Interviewer: What chemical problem does this site on SsgA, a Streptomyces sporulation and cell division protein, pose?

Designer: It mixes exposed leucines and glycine-rich backbone with charged side chains. A binder has to cover greasy surface without stranding the polar groups beside it. Every structure and binding outcome here is computed, not measured.

Interviewer: The target sequence is: MLEMLYMPEKGAPLVYIALEQPTGAHLLTPDHDELAVPVTLRYLSDDPLAVHFVFPAWISLDEEEVTWTFARSLLEEGLGTPAGLGTVRLRPHGPSHTVVELHAPQGIAAVRFETTALHRFLLRSYTVTEPGGEPLEPALDRGLASLFGAV

The starting 90-residue minibinder is: MSEERREFKEEIVKVYEELKEDIKKGKKSKSIKITVKELLKLLKPMKKQGFPFSKDFVTQLEIFFEYLASKLGEKKFRELEEDLEELFNN

The predicted pose of the binder on its target:
């Protein structure tokens, strides 16, 4: 069986690119412990403004993979300076690491990455979609659809 | 849908289309910031009245505003920061 895949579907894009980068990170706990966490960094050609950080199911009470989706431009900015206006905030942490804060109703999770791993992921994502040239109209349309509950 | 919610939706769509046109025309950051302020003026009362914004909408809005902050520069976007934080944290 074909991998489901690659007959061009009627009415579907002929090319879809998904970039995934398995990355080791450390979840910082309140007890000053660090927990090694495998995080998949994902960039999708049909969602060009966003990056997706996929966390293993055991980190969540729902026992399902947890995906945090946020702006690629925020990831780029956050490698060099504290950045973020919403539920995802980033800050440099020493000369070689970056902390990503995930703000949820139940609390804040802080996850530390090597900055070079995040930077490498960004550079690879730029080969999929040029930075600064992302189409903004689909993002606005996606936002509007989300407000009204449309899929 | 109540008439009030329909009117809010119509106003939001109108501002979204204005924003798309501003971006398509390559307007300056000052003009885009004005249109963003108009959008926030519509969204904040809806939030205060208990309109249940979906998690997906909040995510998409955050992605869009973070992208705009990058393009407009932090200084120009800081004037809106309190409005955005109120929207995202309530």
């Amino acid at each position: 069986m074909l991998e489901m895949l690659y007959m061009p579907e009627k009415g579907a894009p002929l090319v879809y690119i998904a970039l995934e980068q398995p990355t080791g990170a450390h979840l910082l706990t309140p007890d000053h412990d660090e927990l090694a966490v495998p995080v998949t960094l994902r960039y999708l050609s049909d969602d060009p403004l966003a990056v997706h950080f996929v966390f293993p199911a055991w980190i969540s009470l729902d026992e399902e993979e947890v995906t945090w989706t946020f702006a690629r431009s925020l990831l780029e900015e956050g490698l060099g300076t504290p950045a973020g206006l919403g539920t995802v905030r980033l800050r440099p942490h020493g000369p070689s690491h970056t902390v990503v804060e995930l703000h949820a109703p139940q609390g804040i999770a802080a996850v530390r990455f090597e900055t070079t791993a995040l930077h490498r992921f960004l550079l690879r994502s730029y080969t999929v979609t040029e930075p600064g040239g992302e189409p903004l109209e689909p993002a606005l349309d996606r936002g509007l659809a989300s407000l009204f509950g449309a899929v | 849908m109540s008439e009030e919610r329909r009117e809010f939706k119509e106003e939001i769509v109108k501002v979204y289309e204005e924003l798309k046109e501003d971006i398509k025309k390559g307007k300056k950051s000052k003009s885009i910031k004005i249109t963003v302020k108009e959008l926030l003026k519509l969204l904040k009362p809806m939030k205060k009245q208990g309109f249940p914004f979906s998690k997906d909408f909040v995510t998409q809005l955050e992605i869009f505003f973070e992208y705009l902050a990058s393009k407009l520069g932090e200084k120009k976007f800081r004037e809106l920061e309190e409005d955005l934080e109120e929207l995202f944290n309530n």

The first step is K9A/L19K/K20M, in helix 1. What happens?

Designer: Computed binding goes down, so the start remains the running best. Ala9 still touches target Phe148, but Lys19 abandons target Leu140, and Met20 shifts to target Leu136, losing the salt bridge to target Asp141. Less cover on Leu140 is a plausible cost.

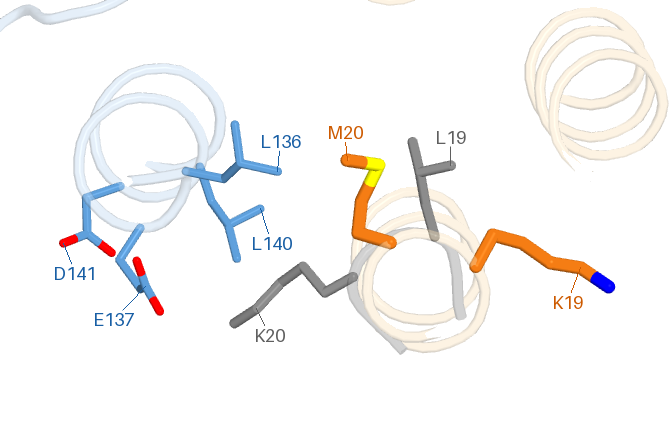
K20M and L19K near target Leu136, Leu140 and Asp141, with old side chains gray, new ones orange and target residues blue. Dashes in these pictures mark polar contacts in a single prediction; some don't hold up in repeat predictions, and the text doesn't count them.

Interviewer: What about K9A/E66H?

Designer: Computed binding goes up sharply, and this becomes the running best. In helix 3, Glu66 lies against target Leu74, Gly84 and Leu85. His66 instead packs against target Ala71, Ser73 and Leu74, hydrogen-bonding to target Ser73 and Glu77. A ring that can donate hydrogen bonds probably suits this acidic neighborhood better than a carboxylate. Ala9 keeps its contact with target Phe148, and neither mutation is isolated.

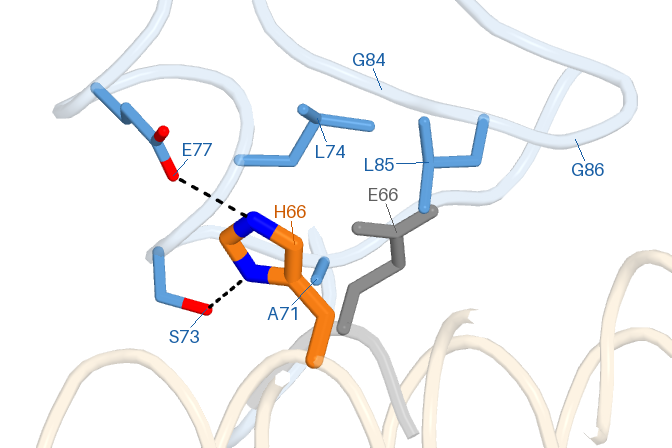
E66H with target Ala71, Ser73, Leu74 and Glu77.

Interviewer: Building on that, E62N/Y67T in helix 3?

Designer: The pair is predicted to diminish binding and is dropped. Asn62 loses glutamate's hydrogen bond to target Thr87. Thr67 retains tyrosine's contacts with target Leu49 and Leu136, but not its hydrogen bond to target Glu134. Both replacements may simply be too short.

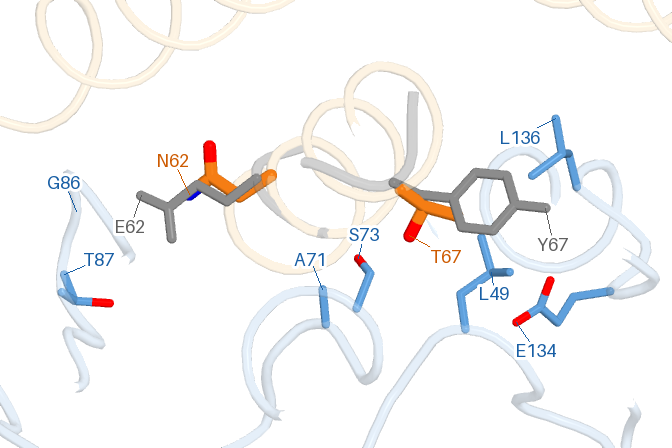
Y67T and E62N with target Leu49, Thr87, Glu134 and Leu136.

Interviewer: And D56E/Q60T, in the same helix?

Designer: Computed binding goes down steeply. Position 56 only grazes target Ser146 either way. Gln60 lies along target Arg142 and Gly143, whereas the shorter, branched Thr60 reaches only the glycine, which may explain the loss.

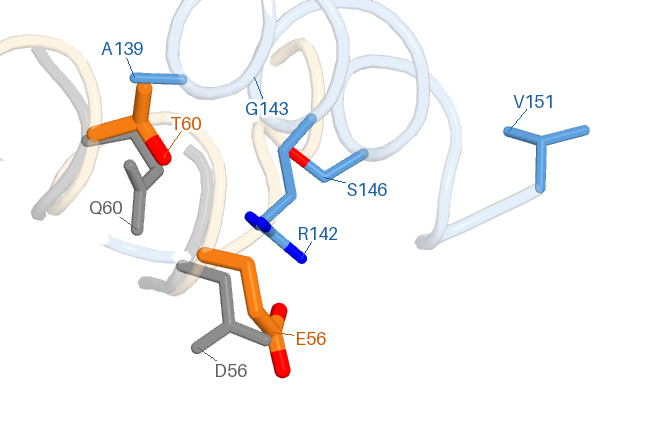
Q60T and D56E with target Arg142, Gly143 and Ser146.

Interviewer: How does E17I/F64L/E85Y fare?

Designer: Computed binding goes down. Position 17 remains marginal beside target Leu144, Leu64 meets target Leu140 as phenylalanine does, and the binder's Tyr85, in helix 4, keeps glutamate's partners, target Leu85 and Gly86. These contacts leave the decline unexplained.

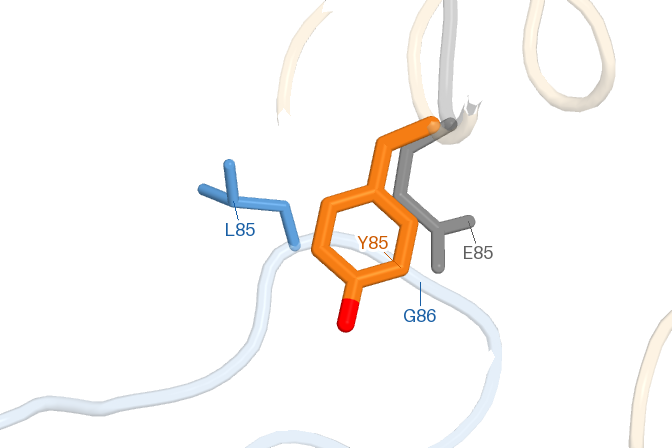
E85Y beside target Leu85 and Gly86.

Interviewer: Next is E85D/N89I, near the binder's C-terminus.

Designer: That is predicted to diminish binding greatly. Asp85 still touches target Leu85 but lets go of Gly86, which Ile89 now contacts more closely than asparagine does. Shortening the binder's residue 85 may hurt, though isoleucine could also suit this exposed end poorly.

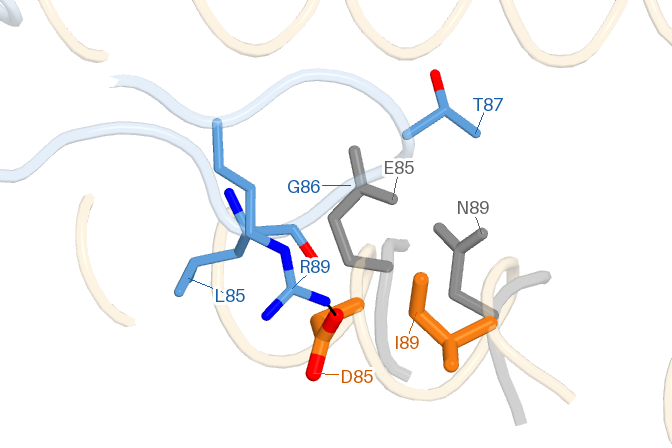
E85D and N89I with target Leu85, Gly86 and Thr87.

Interviewer: What does F51L/Y67Q/E82L do?

Designer: Computed binding goes down a long way. Leu51, in a loop, loses a faint contact with target Leu147, while Leu82 stays on target Leu85. Gln67 keeps tyrosine's partners, including the hydrogen bond to target Glu134, and adds one to target Ser73. If position 67 is responsible, hydrogen bonding apparently cannot replace the ring.

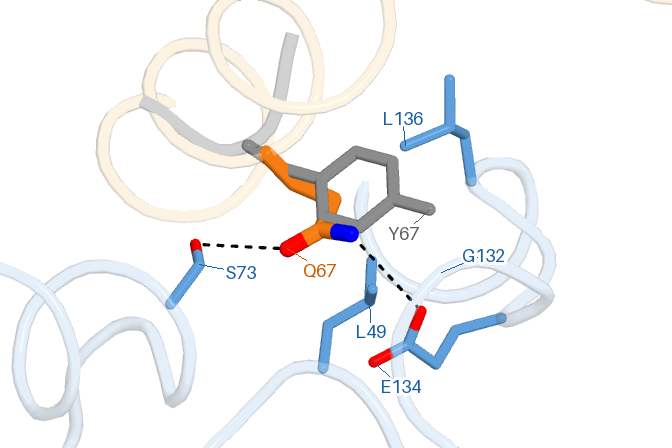
Y67Q with target Leu49, Ser73, Glu134 and Leu136.

Interviewer: And Y67L/R78K/E85F?

Designer: Here too, computed binding goes down heavily. Leu67 touches target Leu49 and Leu136 but cannot hydrogen-bond to Glu134. Lys78 preserves arginine's salt bridge to target Glu77, and Phe85 slides off target Leu85 toward Thr87 and His103. Ser54 also loses its hydrogen bond to the backbone of target Ser146, so several causes are possible.

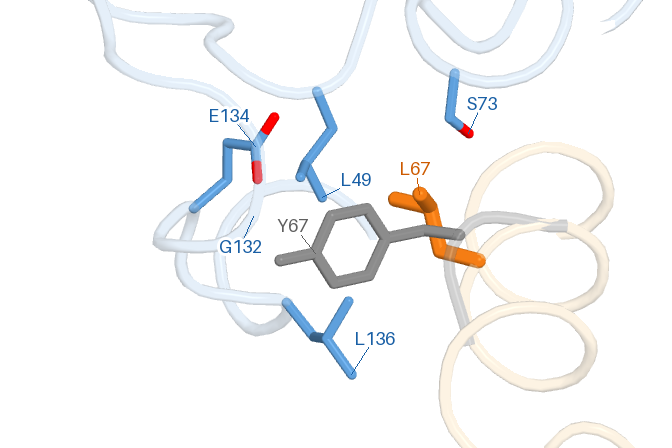
Y67L with target Leu49, Glu134 and Leu136.

Interviewer: What about D56E/K71V, both in helix 3?

Designer: Computed binding holds about level, and the running best stays. Glu56 settles against target Ser146, while Val71 gives up lysine's salt bridge to target Glu76. That bridge looks dispensable, unless the effects cancel. D56E being tolerated here also points toward Q60T as the earlier culprit.

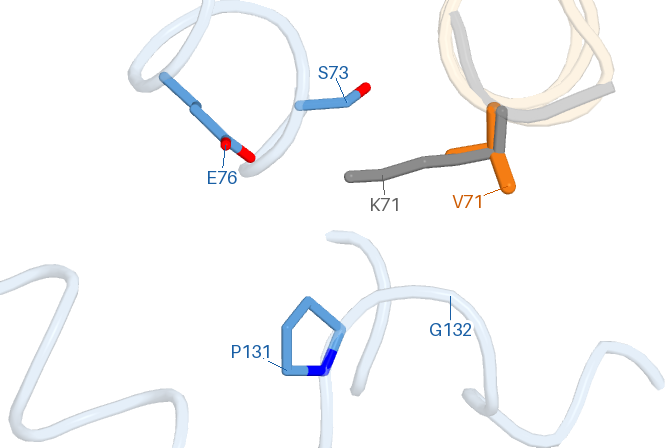
K71V with target Glu76 and Gly132.

Interviewer: Then F51W/Y67I/E85F?

Designer: It is predicted to diminish binding substantially. Trp51 makes fuller contact with target Leu147, but Ile67 loses target Glu134, and Phe85 again leaves target Leu85. Greasy contact alone seems insufficient at 67, although Phe85 accompanies both the leucine and isoleucine versions.

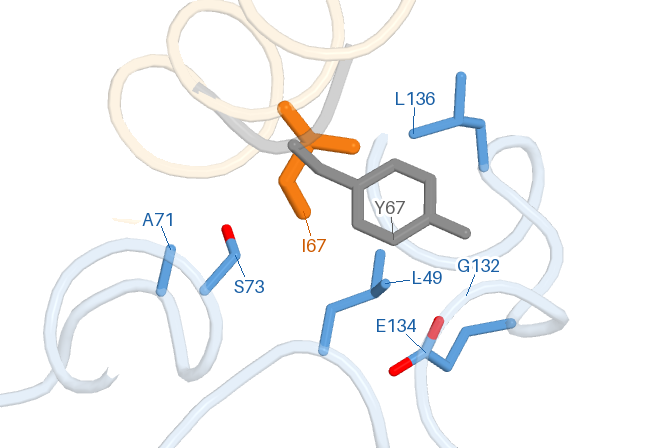
Y67I with target Leu49, Glu134 and Leu136.

Interviewer: How about K20L/R78L?

Designer: Computed binding goes down markedly. Leu20 covers target Leu136 and Leu140, but the salt bridge to target Asp141 disappears. Leu78, in helix 4, likewise forfeits the one to target Glu77. The target's acidic residues presumably want positive partners here.

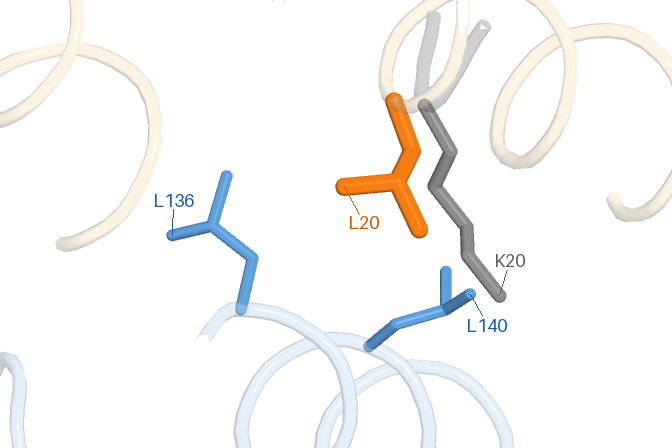
K20L with target Leu136 and Leu140, the old binder overlaid on the new pose.

Interviewer: And A9V/L19R, in helix 1?

Designer: Computed binding goes down by a wide margin. Val9 adds target Leu147 to its Phe148 contact, but Arg19 leaves target Leu140, and Lys20 loses both that leucine and target Asp141. As with lysine, a charge at 19 seems a poor substitute for leucine.

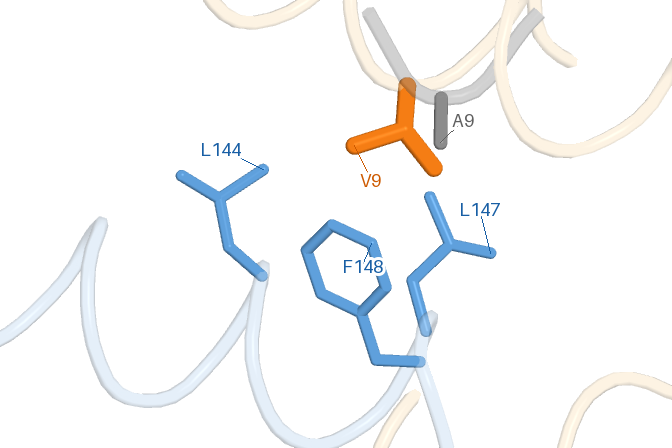
A9V with target Leu147 and Phe148, the old binder overlaid on the new pose.

Interviewer: What comes of K20F/D56L?

Designer: The combination is predicted to diminish binding. Leu56 rests on target Ser146, and Phe20 spreads over target Leu136, Ala139 and Leu140 with no salt bridge. The binder's Leu19 and Phe64 both lose target Leu140, so the ring may be displacing useful neighbors.

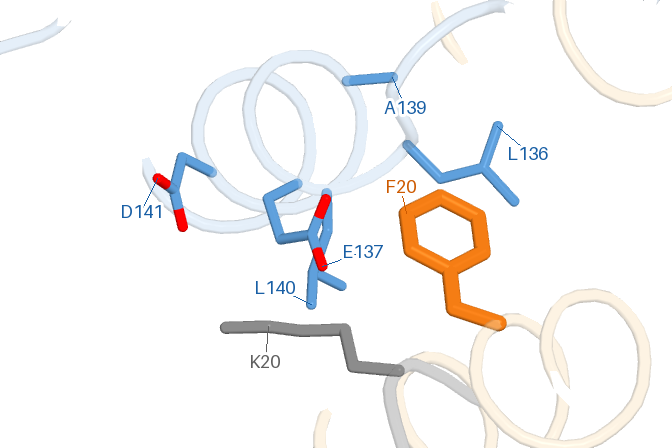
K20F with target Leu136, Ala139, Leu140 and Asp141.

Interviewer: And F53Y/Q60E?

Designer: Computed binding goes down sharply. Tyr53, in a loop, moves closer to target Leu147. Glu60 keeps glutamine's packing on target Arg142 and Gly143, but puts a negative charge near target Asp47. Repulsion is a reasonable suspect, despite the neighboring arginine.

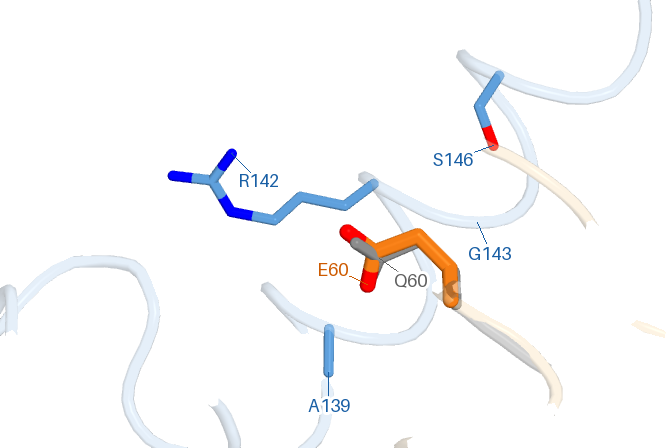
Q60E with target Arg142 and Gly143.

Interviewer: What about E10K/E81L/E85Y?

Designer: This is predicted to boost binding and becomes the running best. Lys10 and Leu81 have no lasting target contacts, and their predecessors have little or none. The binder's Tyr85 adds target Gly84 to Leu85 and Gly86, and a flat ring may suit that exposed backbone. Removing three acids could also help against an acidic target. Since E85Y appears in an earlier step where computed binding goes down, its companions evidently matter.

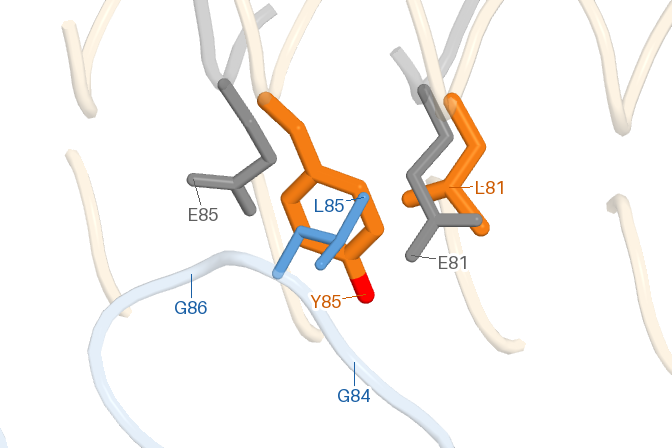
E85Y and E81L with target Gly84, Leu85 and Gly86.

Interviewer: From there, K20I/Y85E?

Designer: Computed binding goes down, so neither is kept. Ile20 touches target Leu140 but cannot pair with Asp141, and restoring Glu85 loses target Gly84. Either loss could account for it.

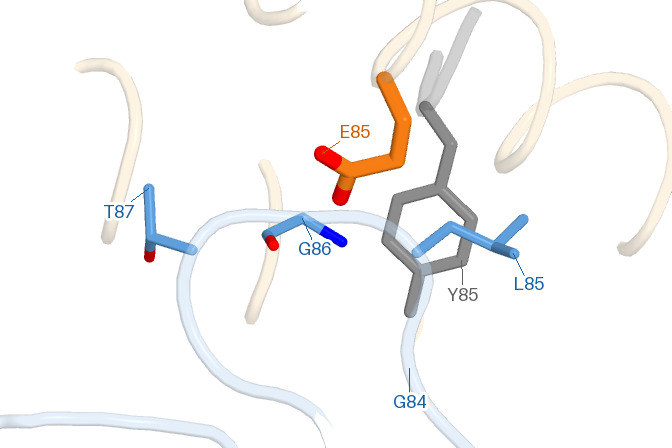
Y85E with target Gly84, Leu85 and Gly86.

Interviewer: How does D56K/I63G/K71R do, in helix 3?

Designer: It is predicted to diminish binding. Lys56 meets target Ser146, and Arg71 bridges to target Glu134 as well as Glu76, though near target Arg72. Ile63 packs on target Leu49, Phe70 and Ala71, while Gly63 only brushes the alanine. Glycine probably leaves a hole and loosens the helix.

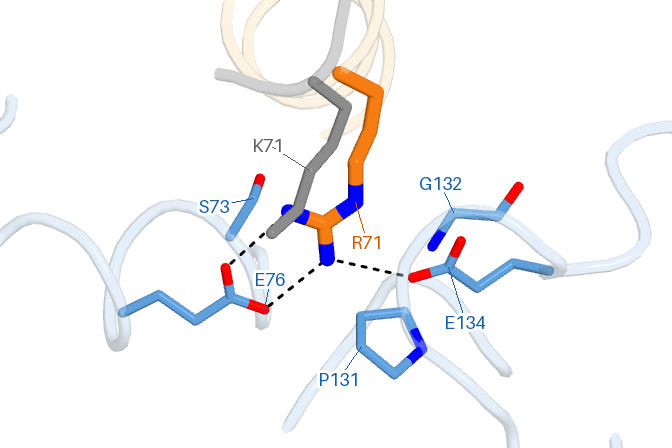
K71R with target Glu76, Pro131 and Glu134.

Interviewer: And K24F/F51K?

Designer: Computed binding goes down a great deal. Phe24, in helix 1, reaches target Glu137, where lysine has no steady contact, but a ring is no natural partner for an acid. Lys51 abandons target Leu147, probably uncovering greasy surface.

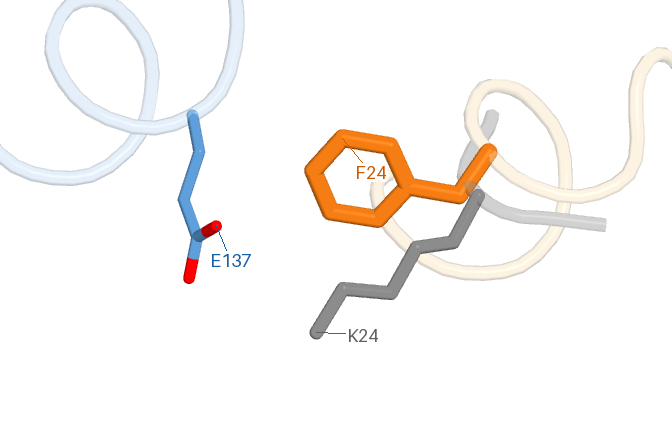
K24F beside target Glu137, the old binder overlaid on the new pose.

Interviewer: Which design comes out best overall?

Designer: The one carrying K9A/E10K/E66H/E81L/E85Y, with a confidently modelled interface and predicted binding far above the start.

Its sequence is: MSEERREFAKEIVKVYEELKEDIKKGKKSKSIKITVKELLKLLKPMKKQGFPFSKDFVTQLEIFFHYLASKLGEKKFRELLEDLYELFNN

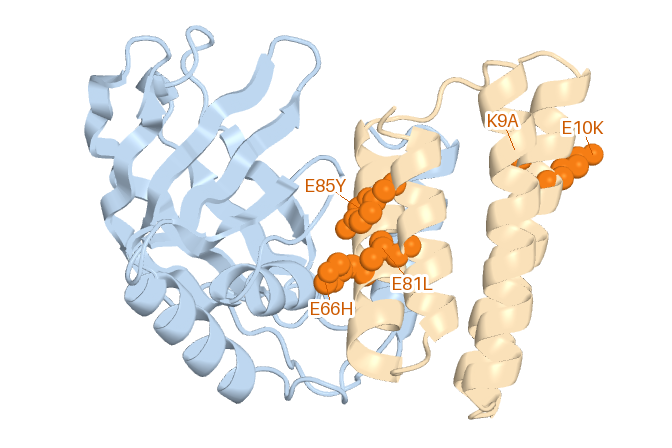
The final complex, with the target pale blue, the binder pale orange and side chains that differ from the start as orange spheres.

Interviewer: So what does this target want from a binder?

Designer: The predictions favor hydrophobic cover with well-placed polar groups, though the mutations come in groups, so individual roles are inferred. The binder's Tyr16, Leu19, Phe51, Phe57 and Phe64 cover the target stretch from Leu136 to Leu147, and Ile63 fills the space by target Leu49 and Phe70. Lys20 and Arg78 supply positive charges for target Asp141 and Glu77.

Along helix 3, they favor a long, neutral Gln60, a Glu62 that reaches target Thr87, and His66 hydrogen-bonding to target Ser73 and Glu77. Tyr67 offers a ring for target Leu49 and Leu136 and a hydroxyl for Glu134. In the right company, the binder's Tyr85 suits the target loop from Gly84 to Gly86.

They argue against charges at binder positions 19, 51 and 60, hydrophobic replacements for Lys20, and smaller side chains at 60, 62, 63 and 67.